# Shaping a nanobody against a putative aldolase

The target is a putative 4-hydroxy-4-methyl-2-oxoglutarate aldolase from Gammaproteobacteria, or possibly one domain of it.

Target sequence: MTTESVPVALIDAYRGIAASTIGHVLQEGHIHGLPPLVADVHIVGRVTTAQIHAPDGGVLRDALIASQPGDVLVVANSGEANCACWGELRTIAARIKGLTGVVIDGPVTDVRALRTLGLPIFCSGVSAYTTRPLGEQGTVNVPVTIRGVRVQPGDLLVADDDGIYVLSPQQAGELLARLQSKEAADATRRAELQARLDQLVGS

The site is a helical surface combining an early stretch of the target, around Asp12, with a late one, around Gln180 and Ala184. It mixes small alanines with polar and charged side chains.

Starting nanobody: QVQLVETGGGLVQPGGSLRLSCTASGFIFSLNNMTWYRQAPGKQRELVAVIAPGGGGTNYTDSVRGRFTISRDNTKNMVYLQMNSLKPEDTAVYYCNVKGYNSWGQGTQVTVSS

The two are predicted to dock like this:
């Protein structure tokens, strides 16, 4: 675990910040291609990481043990691409642990169950081909690269239906005021435009 | 758990004034934008004003600009809405809110009628 970790105060403040608002300001830190399994989500949390090498997913048990309530677990994979490392039992364990969500560079399985368990899951798809609990490869709480983005334990993650952004603790602190100002300006402009639209299409 | 308690509503004649207050807890008030919304019967909730954490960055919708003033006291975790030159169309339940927590108070009723 790094000695730099995003403070809880910043996690709290970013709950009001959309991923797209961050995207107006930052070119780096955008993880593409991992939509939410169940739409209509917005999560903010401290990153914890796992590196797997599919089909070995055994280290994910250690990753869950090492996590804290409120964390977002980010799983990078250096092995087989179509091997699901995440399913019903790990989702239940993550819910018990109090994780805010998970980001998985790869497919998930047990999707009928996952859609009802209430944990936000970002993934690339679904697969019936699954990892094994070998436990011979993998690491927990180290820097990982996921879809070209470097992600470190202790980073801030903001994710919603538009995508996933990862910010270092320093970036999160430095950008907050600007992001909040843009959110406020956009909110009032949106309300004004909506009122004009309502007048044009009102009966 | 986020709690938002609005007070200060009432019945007032057109042209009158009211000051609304909101006490907030369950999040870090001093680091968040705070918003006032209102909802008239049969209408969707609409944004009225937004104030930045430092208190200087304020934004208003056109319908209230120049008449309403949003302010905050970070030492008391309170946000206020001073409403002047009130019109019948300002009649609504007024809510304060913090984005990202999906939590609403009971609101406070403002009624502007002669």

Residues are numbered sequentially along each chain, not by an antibody scheme. Each candidate is compared with the template, the best design so far. All structures and binding outcomes here are predictions, and none is a measurement.

## Y101H

Problem: Can histidine stand in for the binder's Tyr101 in CDR3?

Solution: The mutation is predicted to be severely damaging. Tyr101 hydrogen-bonds to the side chain and backbone of the target's Asp12 and packs against Arg15. With histidine, no reliable binding arrangement emerges, perhaps because the shorter side chain cannot span these partners.

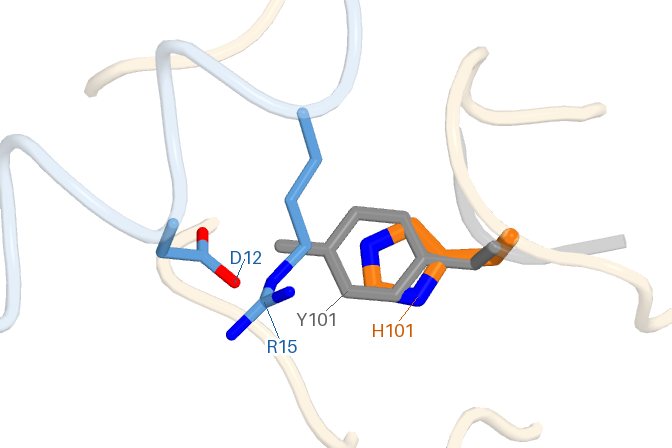
Y101H beside target Asp12 and Arg15, with the old side chain gray, the new one orange and target residues blue. Throughout, dashed lines are the polar contacts of just the one model drawn; the description keeps to bonds found in a majority of the models.

## F27M

Problem: What happens when methionine replaces the binder's Phe27 in CDR1?

Solution: The candidate scores far below the template. Phe27 only grazes the target's Asp12, yet the methionine version has no convincing docked position. So faint a contact does not explain the loss.

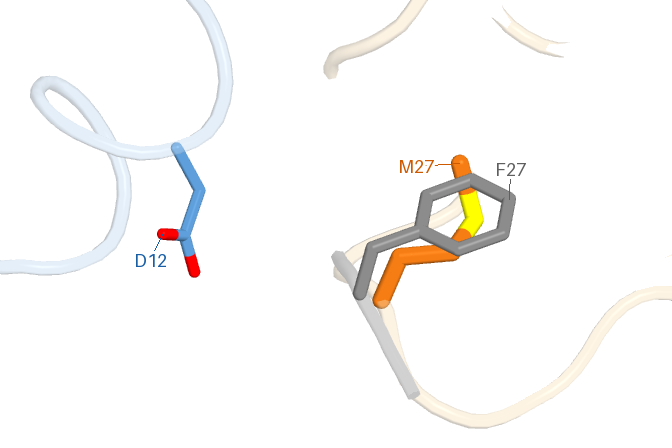
F27M near target Asp12.

## N32F

Problem: How does phenylalanine fare in place of the binder's Asn32 in CDR1?

Solution: This candidate is predicted to bind more weakly. Asn32 brushes the target's Asp12, Ala13 and Gln180, whereas phenylalanine packs against Asp12 and Ala13. However, the binder's Ile28 stops packing on Asp12, and Tyr101 loses its hydrogen bonds there. The ring seems to disturb more valuable interactions than it supplies.

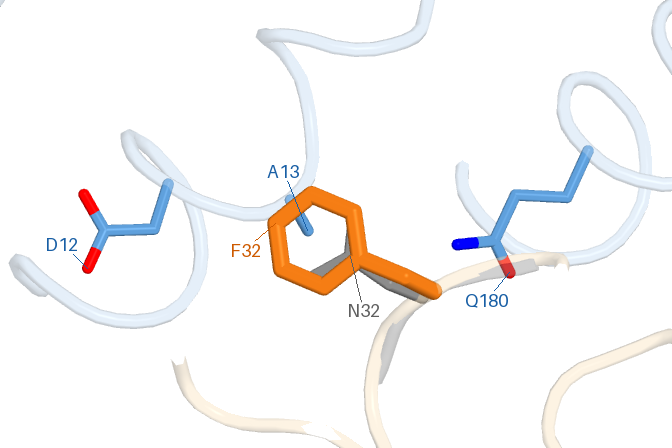
N32F with target Asp12, Ala13 and Gln180.

## N33H

Problem: Does histidine suit the place of the binder's Asn33 in CDR1?

Solution: A large loss in binding is predicted. Asn33 rests against the target's Gln180 and hydrogen-bonds to its backbone. Histidine yields no dependable complex, suggesting that its ring cannot reproduce the small amide's fit.

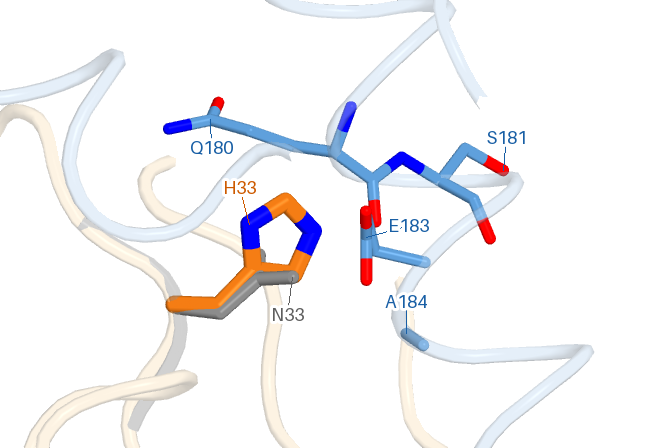
N33H laid onto the earlier design's pose, with target Gln180, Ser181, Glu183 and Ala184.

## F27Y

Problem: What if the binder's Phe27 becomes tyrosine?

Solution: F27Y is predicted to be very damaging. The ring remains and only a hydroxyl is added, but the model no longer places the nanobody with confidence. The light touch on the target's Asp12 explains neither this result nor methionine's. Phenylalanine may instead support the shape of CDR1.

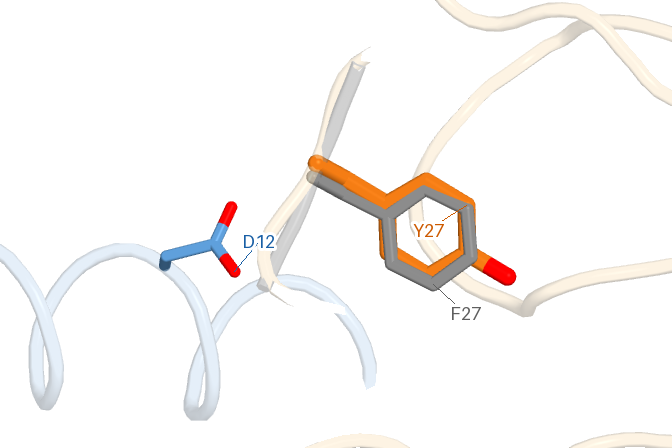
F27Y near target Asp12.

## I28V

Problem: What comes of shortening the binder's Ile28 to valine in CDR1?

Solution: The candidate is predicted to bind more tightly and becomes the template. Like isoleucine, valine packs on the target's Ala9 and Asp12, and its backbone hydrogen-bonds to Asp12.

The gains lie elsewhere: the binder's Leu31 meets Leu176, Asn33 adds a hydrogen bond to the Gln180 side chain, and Thr61 packs on Glu192. Removing a methyl group may let the nanobody settle more snugly.

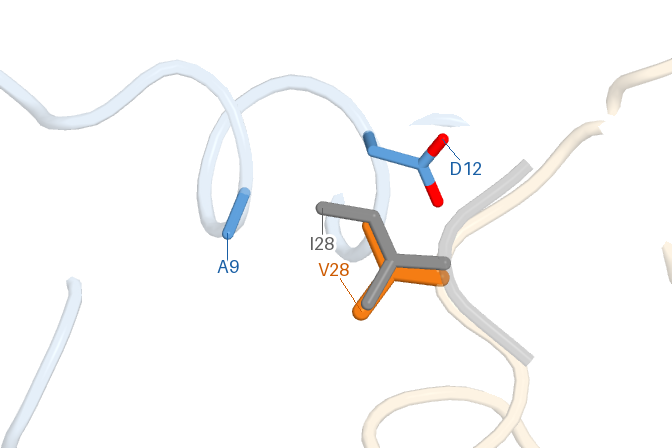
I28V with target Ala9 and Asp12.

## N32Q

Problem: How does lengthening the binder's Asn32 to glutamine affect the design?

Solution: It scores below the template. With Val28 present, Asn32 hydrogen-bonds to the side chain of the target's Asp12, while glutamine bonds to that residue's backbone instead. The binder also loses Val28's packing on Asp12, Leu31's on Leu176 and Asn33's bond to the Gln180 side chain. The extra length probably nudges CDR1 out of position.

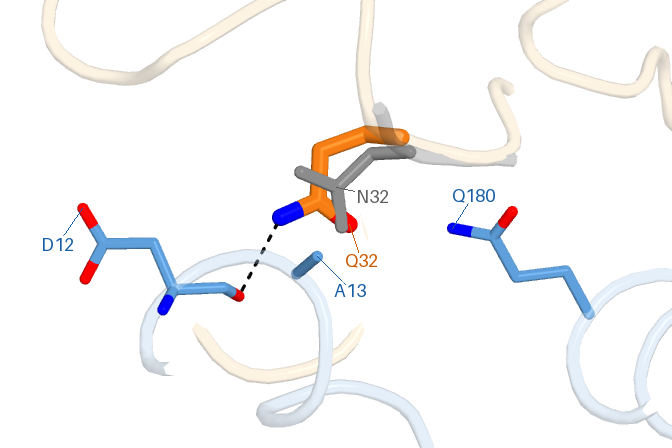
N32Q with target Asp12, Ala13 and Gln180.

## N32I

Problem: Is isoleucine an option at the binder's position 32?

Solution: Much weaker binding is predicted. Isoleucine's side chain cannot make Asn32's hydrogen bond to the target's Asp12, and no trustworthy pose is found. Together with phenylalanine and glutamine, this suggests a position that needs both polarity and compactness.

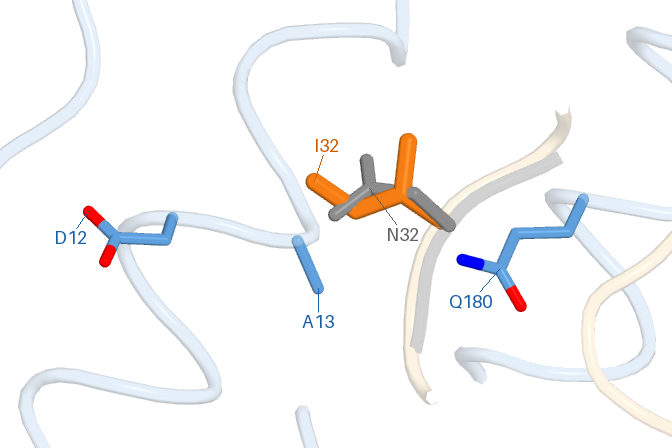
N32I with target Asp12, Ala13 and Gln180.

## N33Q

Problem: Can glutamine do the job of the binder's Asn33?

Solution: The candidate scores well below the template, a large drop. Here Asn33 packs on the target's Gln180 and hydrogen-bonds to both its backbone and side chain. Glutamine keeps the amide but leaves the docking uncertain, so reach appears to matter alongside chemistry.

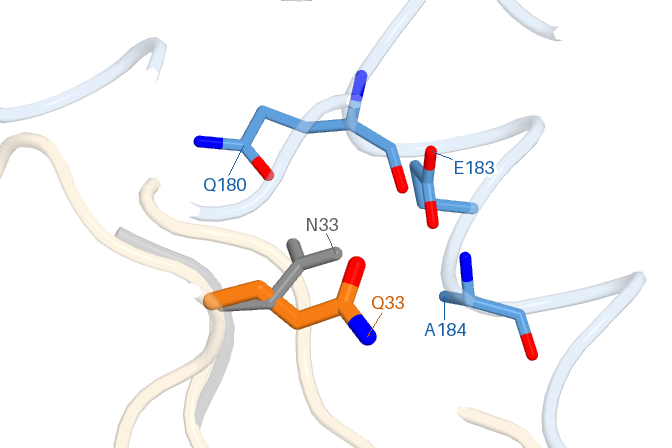
N33Q laid onto the earlier design's pose, with target Gln180, Glu183 and Ala184.

## Y101H

Problem: How does histidine at the binder's position 101 fare alongside Val28?

Solution: Once more, the mutation is predicted to be highly damaging. Tyr101 still hydrogen-bonds to the target's Asp12 and leans on Arg15, and without it no credible complex forms in the model. Val28 does not compensate.

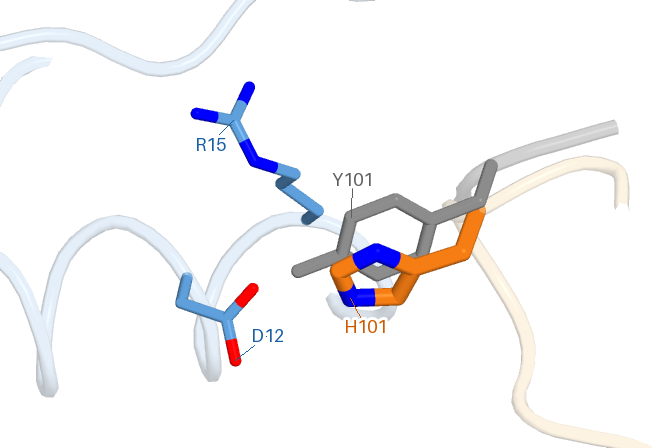
Y101H with target Asp12 and Arg15.

## V50I

Problem: What follows from enlarging the binder's Val50 to isoleucine in CDR2?

Solution: V50I is predicted to be advantageous and is carried forward. Both residues pack on the target's Ala184, whose small, nonpolar side chain may leave room for the added methyl group.

Meanwhile, the binder's Leu31 leaves Leu176, Asn59 leaves Thr188, and Asn33 loses its bond to the Gln180 side chain. The contacts alone therefore do not account for the gain.

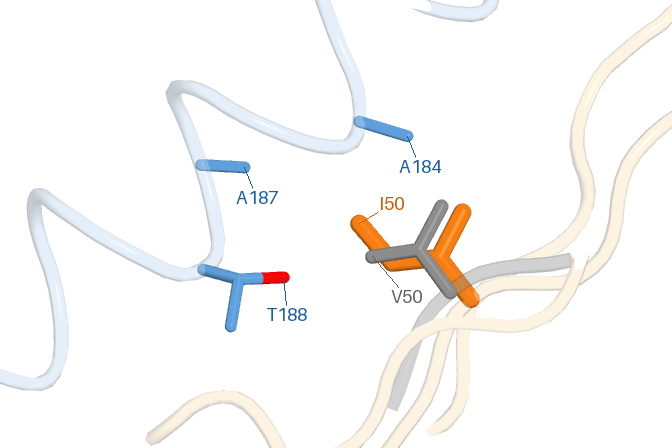
V50I with target Ala184, Ala187 and Thr188.

## Y101N

Problem: Can asparagine take over from the binder's Tyr101?

Solution: This candidate is expected to bind far more weakly and has no well-defined pose. Asparagine can form hydrogen bonds, but like histidine it is shorter than tyrosine. Engaging the target's Asp12 while lying against Arg15 seems to require the full ring and hydroxyl.

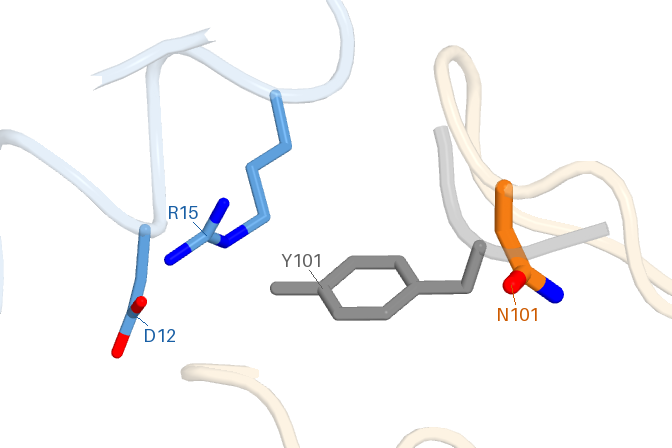
Y101N with target Asp12 and Arg15.

## A52L

Problem: What does leucine do in place of the binder's Ala52 in CDR2?

Solution: It scores above the template and joins Val28 and Ile50 in the design. Alanine has no consistent contact with the target, whereas leucine reaches Ser181 and packs against it. The longer side chain plausibly fills unused space along the helix.

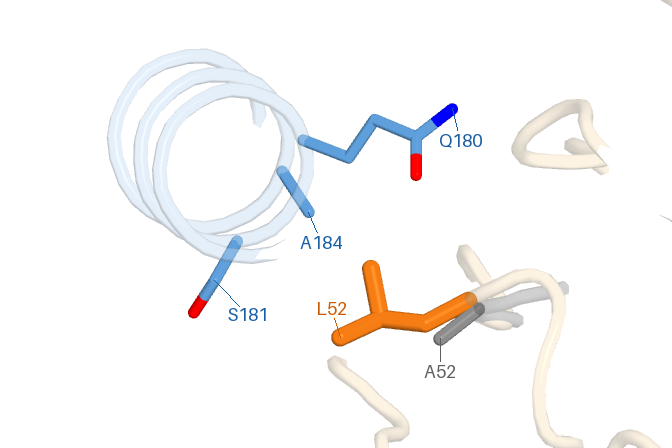
A52L with target Gln180, Ser181 and Ala184.

## P53S

Problem: How does serine compare with the binder's Pro53 in CDR2?

Solution: The mutation is predicted to be damaging. Proline packs against the target's Gln180, and serine trades that packing for a hydrogen bond to the same residue. The bond may not repay the loss of proline's nonpolar surface and backbone rigidity.

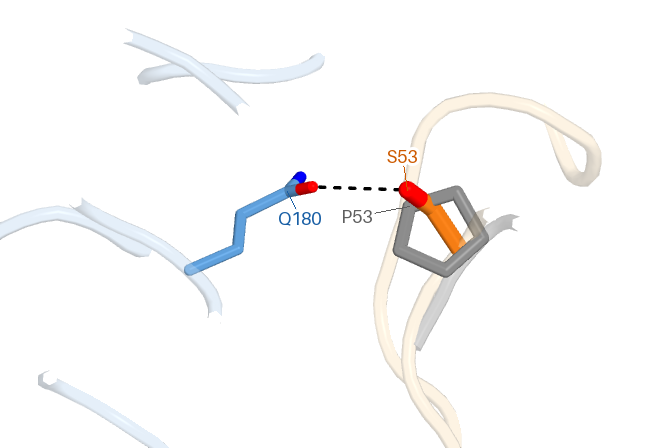
P53S with target Gln180.

## N33A

Problem: What if the binder's Asn33 is trimmed to alanine?

Solution: Predicted binding falls sharply, and the nanobody's placement becomes unreliable. Alanine lacks the amide that rests on the target's Gln180 and hydrogen-bonds to its backbone. Since smaller and larger replacements both fare poorly, asparagine's particular length and polarity probably act together.

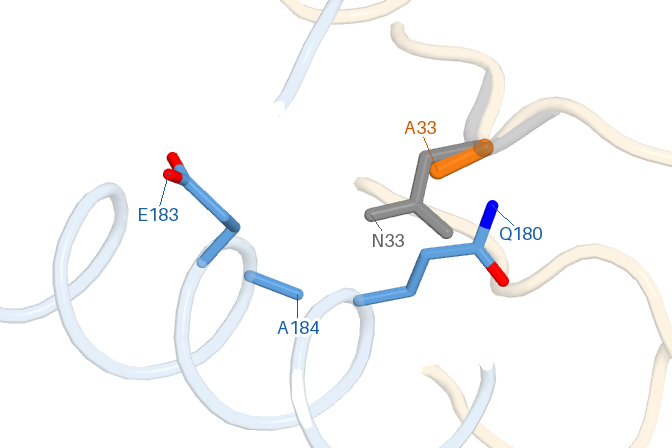
N33A laid onto the earlier design's pose, with target Gln180, Glu183 and Ala184.

## The resulting design

The best design carries I28V, V50I and A52L. It scores far above the starting nanobody, and its interface is predicted with confidence.

Final sequence: QVQLVETGGGLVQPGGSLRLSCTASGFVFSLNNMTWYRQAPGKQRELVAIILPGGGGTNYTDSVRGRFTISRDNTKNMVYLQMNSLKPEDTAVYYCNVKGYNSWGQGTQVTVSS

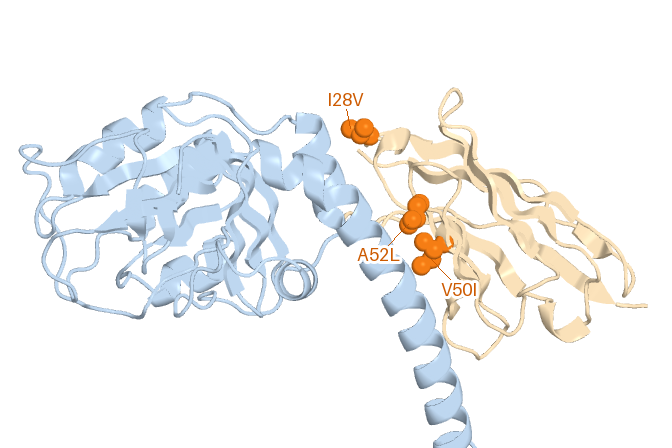
The whole final complex, with the target pale blue, the binder pale orange and side chains that differ from the start as orange spheres.

## What this target wants from a binder

The predictions favor precise polar contacts at the target's Asp12 and Gln180. Asp12 takes hydrogen bonds from the binder's Tyr101, Asn32 and Val28 backbone, with Tyr101 also lying against Arg15. Gln180 is held by Asn33, Pro53 and the Leu31 backbone.

Around these anchors, they favor well-sized aliphatic side chains on the binder: valine at 28 against the target's Ala9, isoleucine at 50 against Ala184 and leucine at 52 against Ser181.

The modelled interface also includes salt bridges from the binder's Lys99 to Glu183 and Arg65 to Glu192, plus Leu47 packing on Ala187, Thr188 and Ala191. These binder positions are not varied, so their importance is untested.

The predictions argue against shortening the binder's Tyr101, enlarging Asn32, resizing Asn33 or trading Pro53 for serine. They also favor keeping Phe27, even though it has little contact with the target.